The target is a bacterial GNAT family N-acetyltransferase.

Target sequence: MINWEWRHFDELSGADLYAVMASRQDVFILEQTCLYPDLDGYDQGAHHLLGWHTVDGARVLAAYLRCIAPGVKFDDMSLGRVLTTKGARGGGSGRALVAEGIACAERQYPGQRIRIGAQQHLEPFYAGFGFATVSEPYDEDGIMHIDMLR

Starting minibinder sequence: GENLSLEELRKRFKELSKEYAKVKKEAKKLAREYQKNPSEEIYQKIFEKSKELATIFAQMVETMKLIARAAGATEEEVEEVAMDLYEDNFNMKQ

Folding the sequences together gives this model.
């Protein structure tokens, strides 16, 4: 069971922010070996979706994504930094994360489309949520990506 | 179509998974070469590796579906297993 929290950056405790940043480091930099400056300046104005598991009475971050407001990075709002932590994978946690992120984003910015940048070969996964490809493929760290819009 | 045994399907999935990881590593190496010495030739190699990854991944998805069916899964369970494989790779830093 994942407990979802949707928080503006200013609403995150230091402990929750640390858990978010540690998870992003573990997944994107260490696991996926993407060497890049993860702290890109968009976090402070964004909403953050935190998905928590309870393990032995303590909260452990299981899933996360960031929602950047319309007109900040793109005209549309965008979802990014989408991850599940290694111990939480399976059982539909990734699908639950994307579904919850879409729902929260639509409540936050009604009537706005959602933009993502996805690995090209994972297009079928995101298409299942109603995203459609809107760009030519482009390279990101050796993997071709496409932008998709919902 | 042909029905491979569950053992043969699991072996095939392992082999595809190893090839996927190998090709992904090669693509990342090419991306770093491109950063140092940009050229159309290196960029085209990256593009071809990405197409290779897509092919291997599609084969992994289909093989996992066949494994699930051979183990007696319903079609709903087959789709859940396929989606789990996508989720293992779906992380998106953008």
């Amino acid at each position: 069971m994942i407990n979802w929290e949707w928080r503006h950056f200013d609403e995150l405790s230091g402990a929750d922010l640390y858990a978010v940043m540690a998870s992003r480091q573990d997944v994107f930099i260490l696991e996926q070996t993407c060497l890049y400056p993860d702290l890109d300046g968009y976090d402070q104005g964004a909403h953050h979706l935190l998905g928590w598991h309870t393990v032995d009475g303590a909260r452990v971050l299981a899933a996360y994504l960031r929602c950047i407001a319309p007109g900040v990075k793109f005209d549309d709002m965008s979802l990014g930094r989408v991850l599940t932590t290694k111990g939480a994978r399976g059982g539909g946690s990734g699908r639950a994360l994307v579904a919850e992120g879409i729902a929260c984003a639509e409540r936050q910015y009604p009537g706005q489309r959602i933009r993502i940048g996805a690995q090209q070969h994972l297009e079928p996964f995101y298409a299942g949520f109603g995203f459609a490809t809107v760009s030519e493929p482009y390279d990101e760290d050796g993997i071709m990506h496409i932008d998709m819009l919902r | 179509g042909e029905n491979l045994s569950l053992e043969e399907l699991r072996k095939r999935f392992k082999e595809l998974s190893k090839e996927y990881a190998k090709v992904k590593k090669e693509a990342k190496k090419l991306a770093r070469e491109y950063q140092k010495n940009p050229s159309e030739e290196i960029y085209q190699k990256i593009f071809e590796k990405s197409k290779e990854l897509a092919t291997i991944f599609a084969q992994m998805v289909e093989t996992m579906k066949l494994i699930a069916r051979a183990a007696g899964a319903t079609e709903e369970e087959v789709e859940e297993v396929a989606m789990d494989l996508y989720e293992d790779n779906f992380n998106m830093k953008q």

All structures and binding outcomes here are computed predictions, not laboratory measurements.

## Step 1: Positions 86 and 92

Problem: In predicted binding, is a binder with Y to E at position 86 and M to D at position 92 an improvement or a regression over the starting design?

Solution: A large regression, so neither replacement stays. Binder Y86, in helix 3, originally rests against target L122, P124 and F125, while M92, in the tail, lies against target V82, I116, G117 and A118. These largely nonpolar surfaces probably suit acids poorly, but the variant cannot be placed reliably enough to read its contacts.

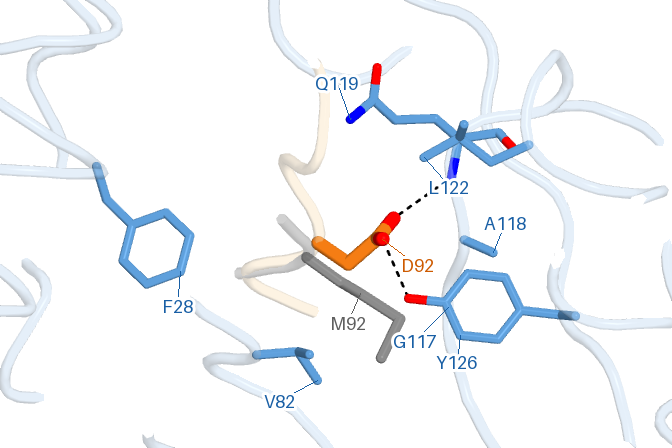
M to D at position 92, with the old side chain gray, the new one orange and target residues, including V82, A118 and Y126, blue. Only one of the repeated predictions is pictured each time, with dashes for its possible hydrogen bonds; a bond that most other predictions lack is treated as absent in the text.

## Step 2: Position 50

Problem: What happens to binding when the binder carries S to N at position 50?

Solution: Predicted binding improves, and the replacement is kept. In helix 2, binder S50 hydrogen-bonds to the backbone of target M144. N50 bonds instead to the backbone of target G142 and sits against G142 and I143. The longer amide may fit this loop better. Binder Y43 also gains hydrogen bonds to target D139 and G142, although helix 1 loses some polar contacts.

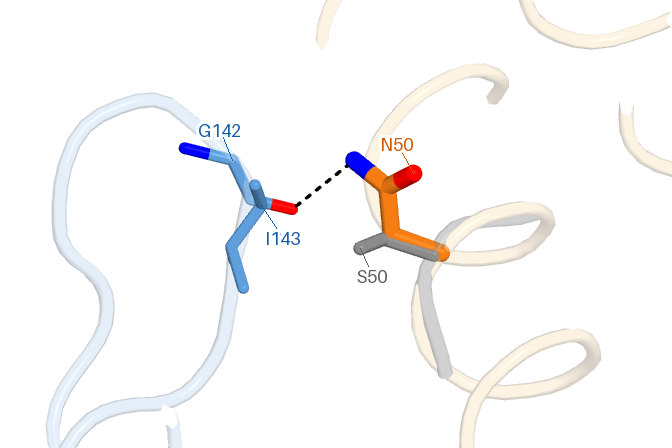
S to N at position 50 beside target G142 and I143, with the old binder laid onto the new pose.

## Step 3: Positions 87 and 93

Problem: Does combining E to W at position 87 with K to L at position 93 damage binding?

Solution: It does; predicted binding suffers badly, and both are dropped. Binder E87, in helix 3, hydrogen-bonds to the target backbone from G92 to R95 and forms a salt bridge with R95. W87 offers only packing. In the tail, residue 93 moves from target F28 and Y36 toward V82 and I116. Either disruption could be responsible.

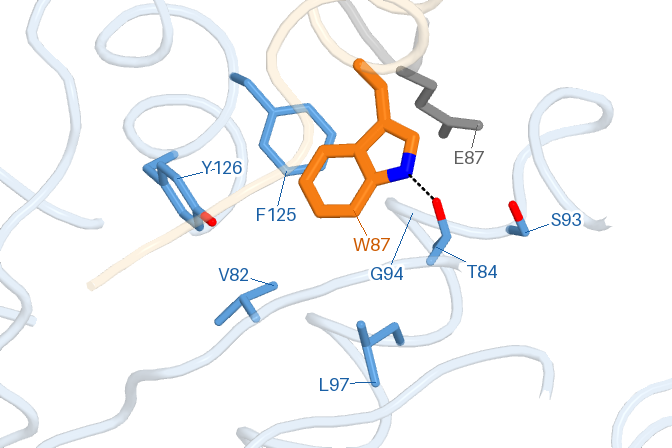
E to W at position 87, with target V82, T84, G94 and F125.

## Step 4: Positions 31 and 57

Problem: Where does a variant with A to M at position 31 and F to Q at position 57 land relative to the best design so far?

Solution: Below it in the prediction, so it is set aside. In helix 1, binder M31 keeps alanine's contact with target T33 and adds L35. In helix 2, Q57 adds a hydrogen bond to the existing contact with target H121. Losses elsewhere may outweigh these gains, including the bond from binder Y43 to target D139.

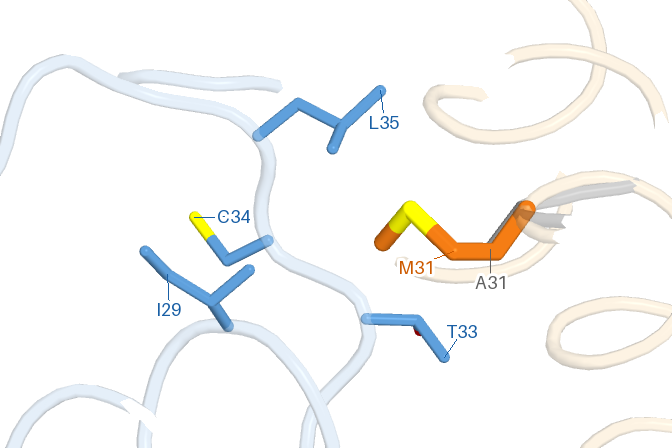
A to M at position 31 near target T33 and L35, with the old binder overlaid on the new pose.

## Step 5: Positions 50 and 91

Problem: With N to R at position 50 and N to M at position 91, would the complex be more or less stable?

Solution: About equally stable, as modelled, and neither is adopted. Binder R50 trades the backbone bond at target G142 for others at Q32 and D141. In the tail, M91 loses asparagine's bond to target T84 but lies against V82, L83 and R89. Gains and losses may cancel.

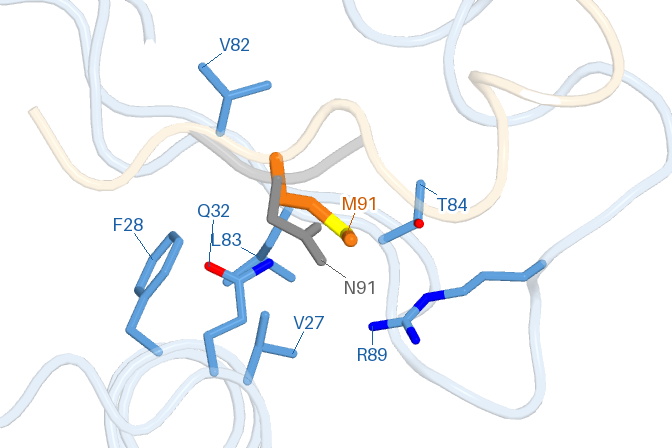
N to M at position 91, with target V82, L83, T84 and R89.

## Step 6: Positions 24 and 91

Problem: Is K to M at position 24 with N to H at position 91 an improvement or a regression over the best design so far?

Solution: A predicted improvement, and both carry forward. Binder H91 retains asparagine's contacts with target V27, L83 and the T84 backbone, and adds hydrogen bonds to Q32 and R89. A ring that both packs and bonds plausibly suits this mixed surface. Binder residue 24, in helix 1, has no consistent contact before or after, though it may still contribute.

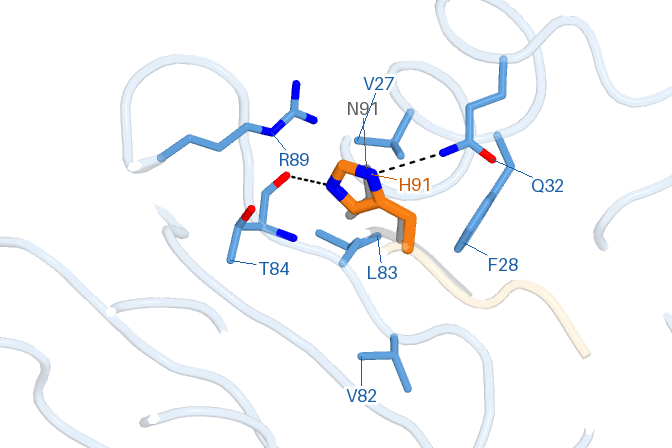
N to H at position 91, with target V27, Q32, L83 and R89.

## Step 7: Positions 89 and 92

Problem: How does binding respond to N to D at position 89 and M to I at position 92?

Solution: It is expected to improve, and both tail replacements stay. Binder I92 preserves methionine's backbone pairing with target R81 and V82 and its packing against V82, I116 and Y126, while leaving G117 and A118. Binder N89 only grazes target L122, and D89 grazes H121 too. Isoleucine's branching may favor an extended backbone, but the contacts do not clearly explain the gain.

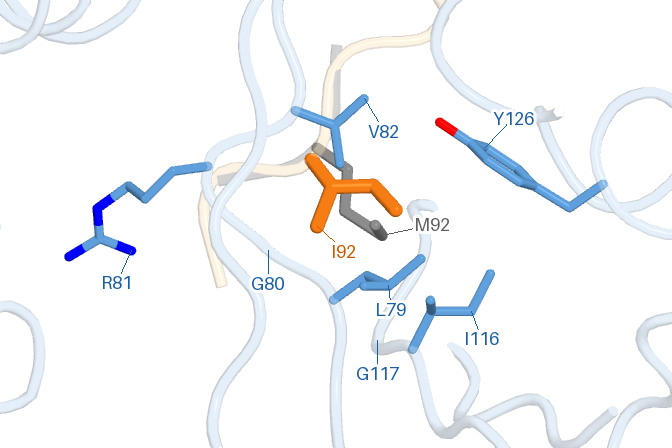
M to I at position 92, with target R81, V82, I116 and Y126.

## Step 8: Positions 88 and 90

Problem: Is binding harmed by D to Q at position 88 together with F to M at position 90?

Solution: It is not; computed binding improves, and both are kept. At the end of helix 3, binder Q88 brushes target R89 and G90, where D88 has no lasting contact. In the tail, M90 covers less of the target than phenylalanine but retains V82, G94, F125 and the backbone's bond to Y126. A flexible side chain may fit more easily, though the contacts leave the cause open.

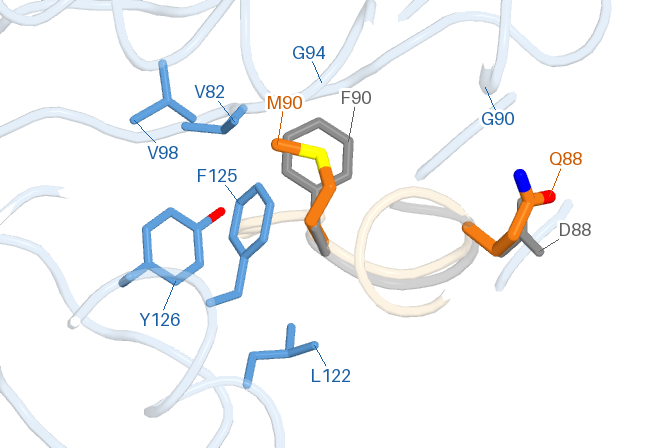
F to M at position 90 and D to Q at position 88, with target V82, G90, G94 and F125.

## Step 9: Positions 35 and 54

Problem: Where do Q to K at position 35 and A to V at position 54 put the binder relative to the best design so far?

Solution: Far below it, by prediction, so both are discarded. In helix 1, binder K35 exchanges glutamine's contact with target L35 for a salt bridge to D141. In helix 2, V54 reaches target Q120 as well as alanine's partner H121. Binder K28, A31 and Y43 each lose a contact, suggesting that the helices settle less favorably.

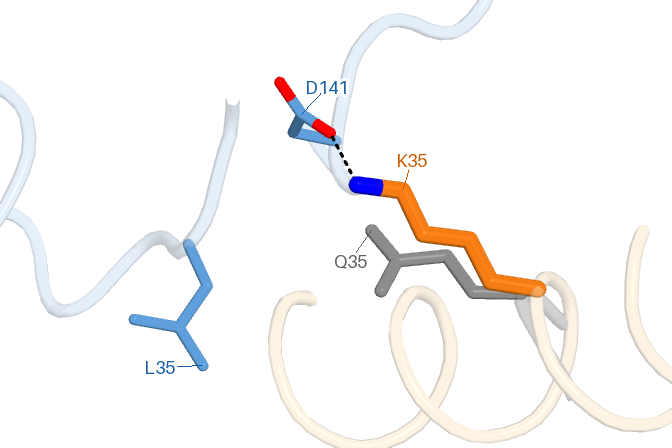
Q to K at position 35 with target L35 and D141, the old binder superimposed on the new pose.

## Step 10: Positions 54 and 90

Problem: Would A to L at position 54 and M to L at position 90 make the complex more or less stable?

Solution: Much less stable in the model, and neither stays. Binder L90 keeps the same partners as methionine, while L54 adds target Q120 to H121. Helix 1 loses contacts with target E31, T33 and L35. Bulk at binder position 54 may displace the helices, although neither larger residue is tested alone.

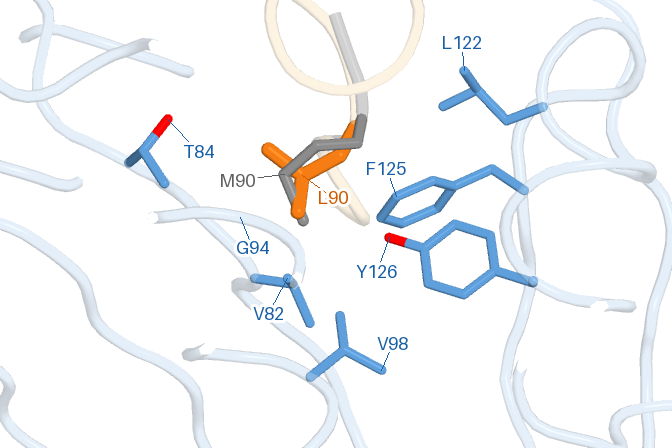
M to L at position 90, with target V82, G94, F125 and Y126.

## Step 11: Positions 20 and 35

Problem: Is Y to F at position 20 with Q to K at position 35 an advance or a setback for binding?

Solution: A large predicted setback, so the pair is dropped. In helix 1, binder F20 meets target H121, where Y20 has no steady partner. Binder K35 again leaves target L35 for D141, and the contacts of binder K28, A31 and Y43 again suffer. The repetition casts suspicion on lysine without isolating it, and shows that a new salt bridge need not mean a better design.

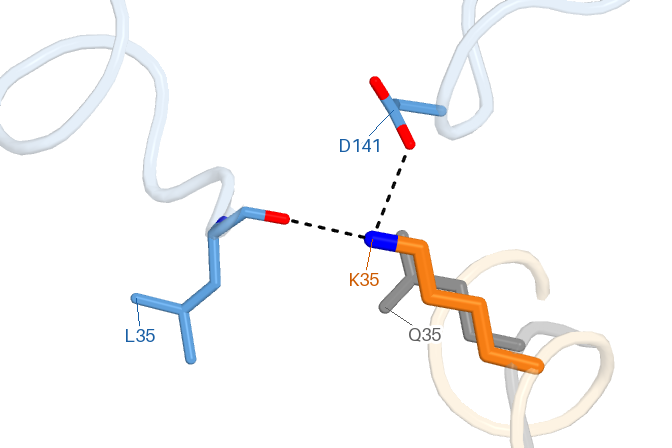
Q to K at position 35 near target L35 and D141, with the old binder laid over the new pose.

## Step 12: Positions 40 and 51

Problem: What becomes of binding with E to P at position 40 and K to M at position 51?

Solution: It is predicted to stay about level, and the best design so far stands. Neither original residue, both in helix 2, engages the target consistently. Binder P40 does not either, and M51 merely skims target M144, so these positions appear peripheral.

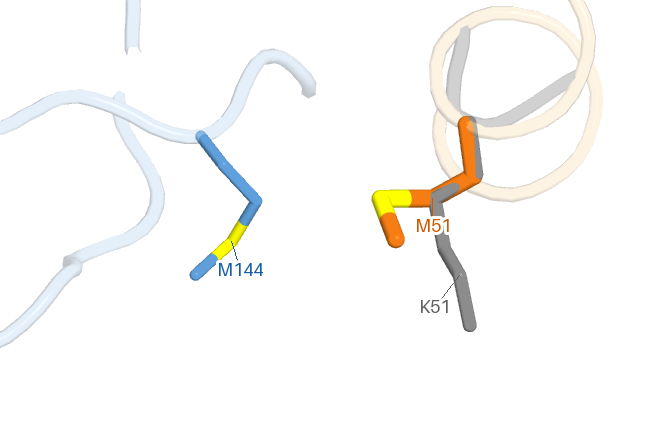
K to M at position 51, beside target M144.

## Step 13: Position 93

Problem: Does K to L at position 93, on its own, damage binding?

Solution: It does; modelled binding falls sharply, so lysine stays. Binder K93 lies against target F28 and Y36 and forms a salt bridge with D141. L93 keeps F28 and its backbone bond to target R81, but loses Y36 and the bridge. Lysine's long, slender chain and charged tip probably suit this combination of aromatic rings and an acid.

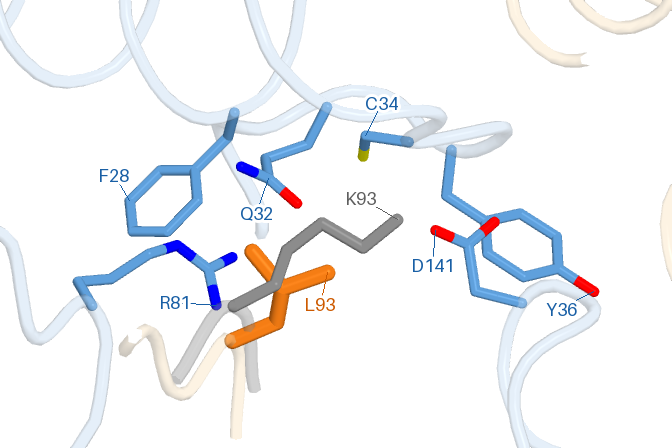
K to L at position 93, with target F28, Y36, R81 and D141.

## Step 14: Positions 35 and 93

Problem: Where does the binder land against the best design so far with Q to E at position 35 and K to F at position 93?

Solution: Below it, as computed, and neither is retained. Binder E35 gives up glutamine's contact with target L35. Binder F93 loses the salt bridge but keeps target F28 and Y36 and adds packing against C34, D38 and R81. This broader contact may explain why the decline is milder than with leucine.

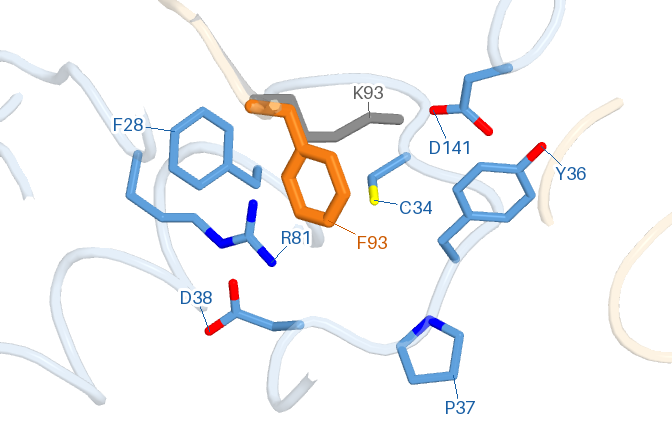
K to F at position 93, with target F28, C34, Y36, D38 and R81.

## Step 15: Positions 43 and 93

Problem: Does the complex gain or lose stability with Y to N at position 43 and K to R at position 93?

Solution: It is predicted to lose a great deal, so both are rejected. Binder R93 preserves lysine's contacts, salt bridge included, and adds target Q32 and C34. In helix 2, however, N43 loses all of tyrosine's contacts with target D139, D141 and G142. That loss seems the likelier cause, though a poor fit of arginine remains possible.

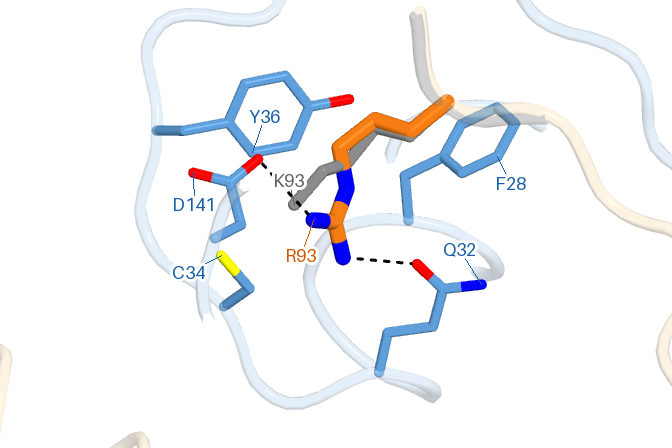
K to R at position 93, with target F28, Q32, Y36 and D141.

## Step 16: Positions 83 and 92

Problem: For binding, is M to F at position 83 with I to L at position 92 an improvement or a regression?

Solution: A large predicted regression, and neither carries forward. In helix 3, binder F83 touches target R95 and F125 as methionine does. Binder L92 keeps isoleucine's contacts and adds target A118. The contacts do not explain this result; side-chain shape may matter at either site.

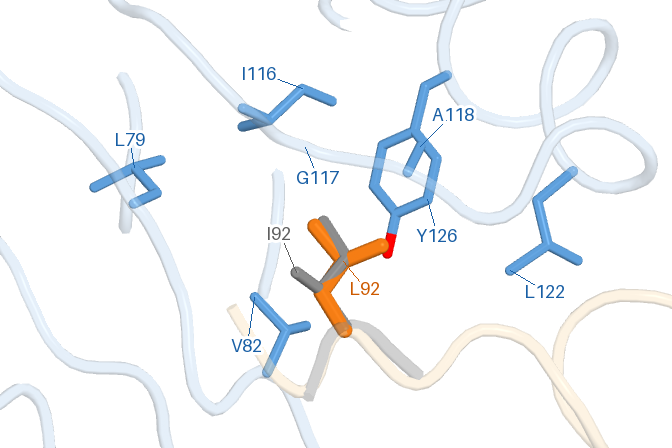
I to L at position 92, with target V82, I116, A118 and Y126.

## Step 17: Positions 47 and 92

Problem: What happens to binding with F to L at position 47 and I to E at position 92?

Solution: It is expected to deteriorate greatly, and both are dropped. In helix 2, binder L47 keeps target G142 but loses phenylalanine's reach to D139 and M144. Binder E92 retains the backbone pairing and gains hydrogen bonds to target Q119 and Y126, but leaves I116. Burying a charge may cost more than those bonds return, and the lost ring may also matter.

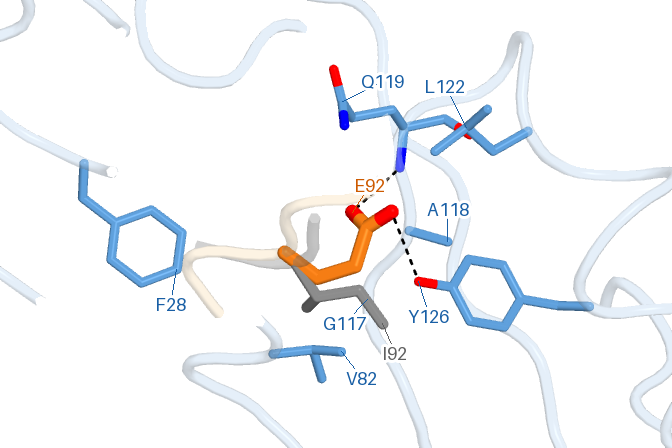
I to E at position 92, with target V82, A118, Q119 and Y126.

## What the predictions favor

The best design overall comes from step 8 and is predicted to bind far better than the start. Its replacements give it M24, N50, Q88, D89, M90, H91 and I92.

Final sequence: GENLSLEELRKRFKELSKEYAKVMKEAKKLAREYQKNPSEEIYQKIFEKNKELATIFAQMVETMKLIARAAGATEEEVEEVAMDLYEQDMHIKQ

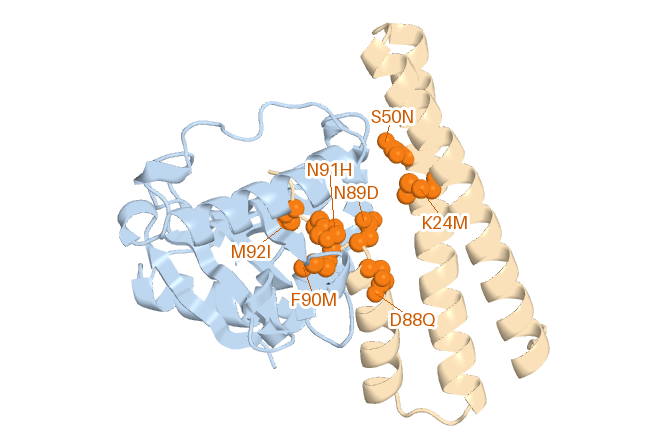
The final complex, with the target pale blue, the binder pale orange and side chains that differ from the start as orange spheres.

The predictions favor a binder tail that pairs its backbone with target R81 and V82. Along that tail they prefer flexible, nonpolar M90, a hydrogen-bonding ring at H91 and branched, nonpolar I92, though each arrives with a second replacement. The long, positive K93 is supported by a replacement tested alone.

In helix 2, they favor aromatic Y43 and F47 against the target stretch from D139 to M144, together with N50, whose advantage over serine is also isolated. In helix 3, the best design keeps acidic E80, D84 and E87 around target R95, and M83 and Y86 against target F125.

They argue against leucine at binder position 93. On the less direct evidence of paired replacements, they also discourage acids at 86 or 92, tryptophan at 87, charge at 35, extra bulk at 54 and losing the rings at 43 or 47. Even nonpolar swaps that preserve the contacts, as at 83 and 92 together, can sharply weaken predicted binding.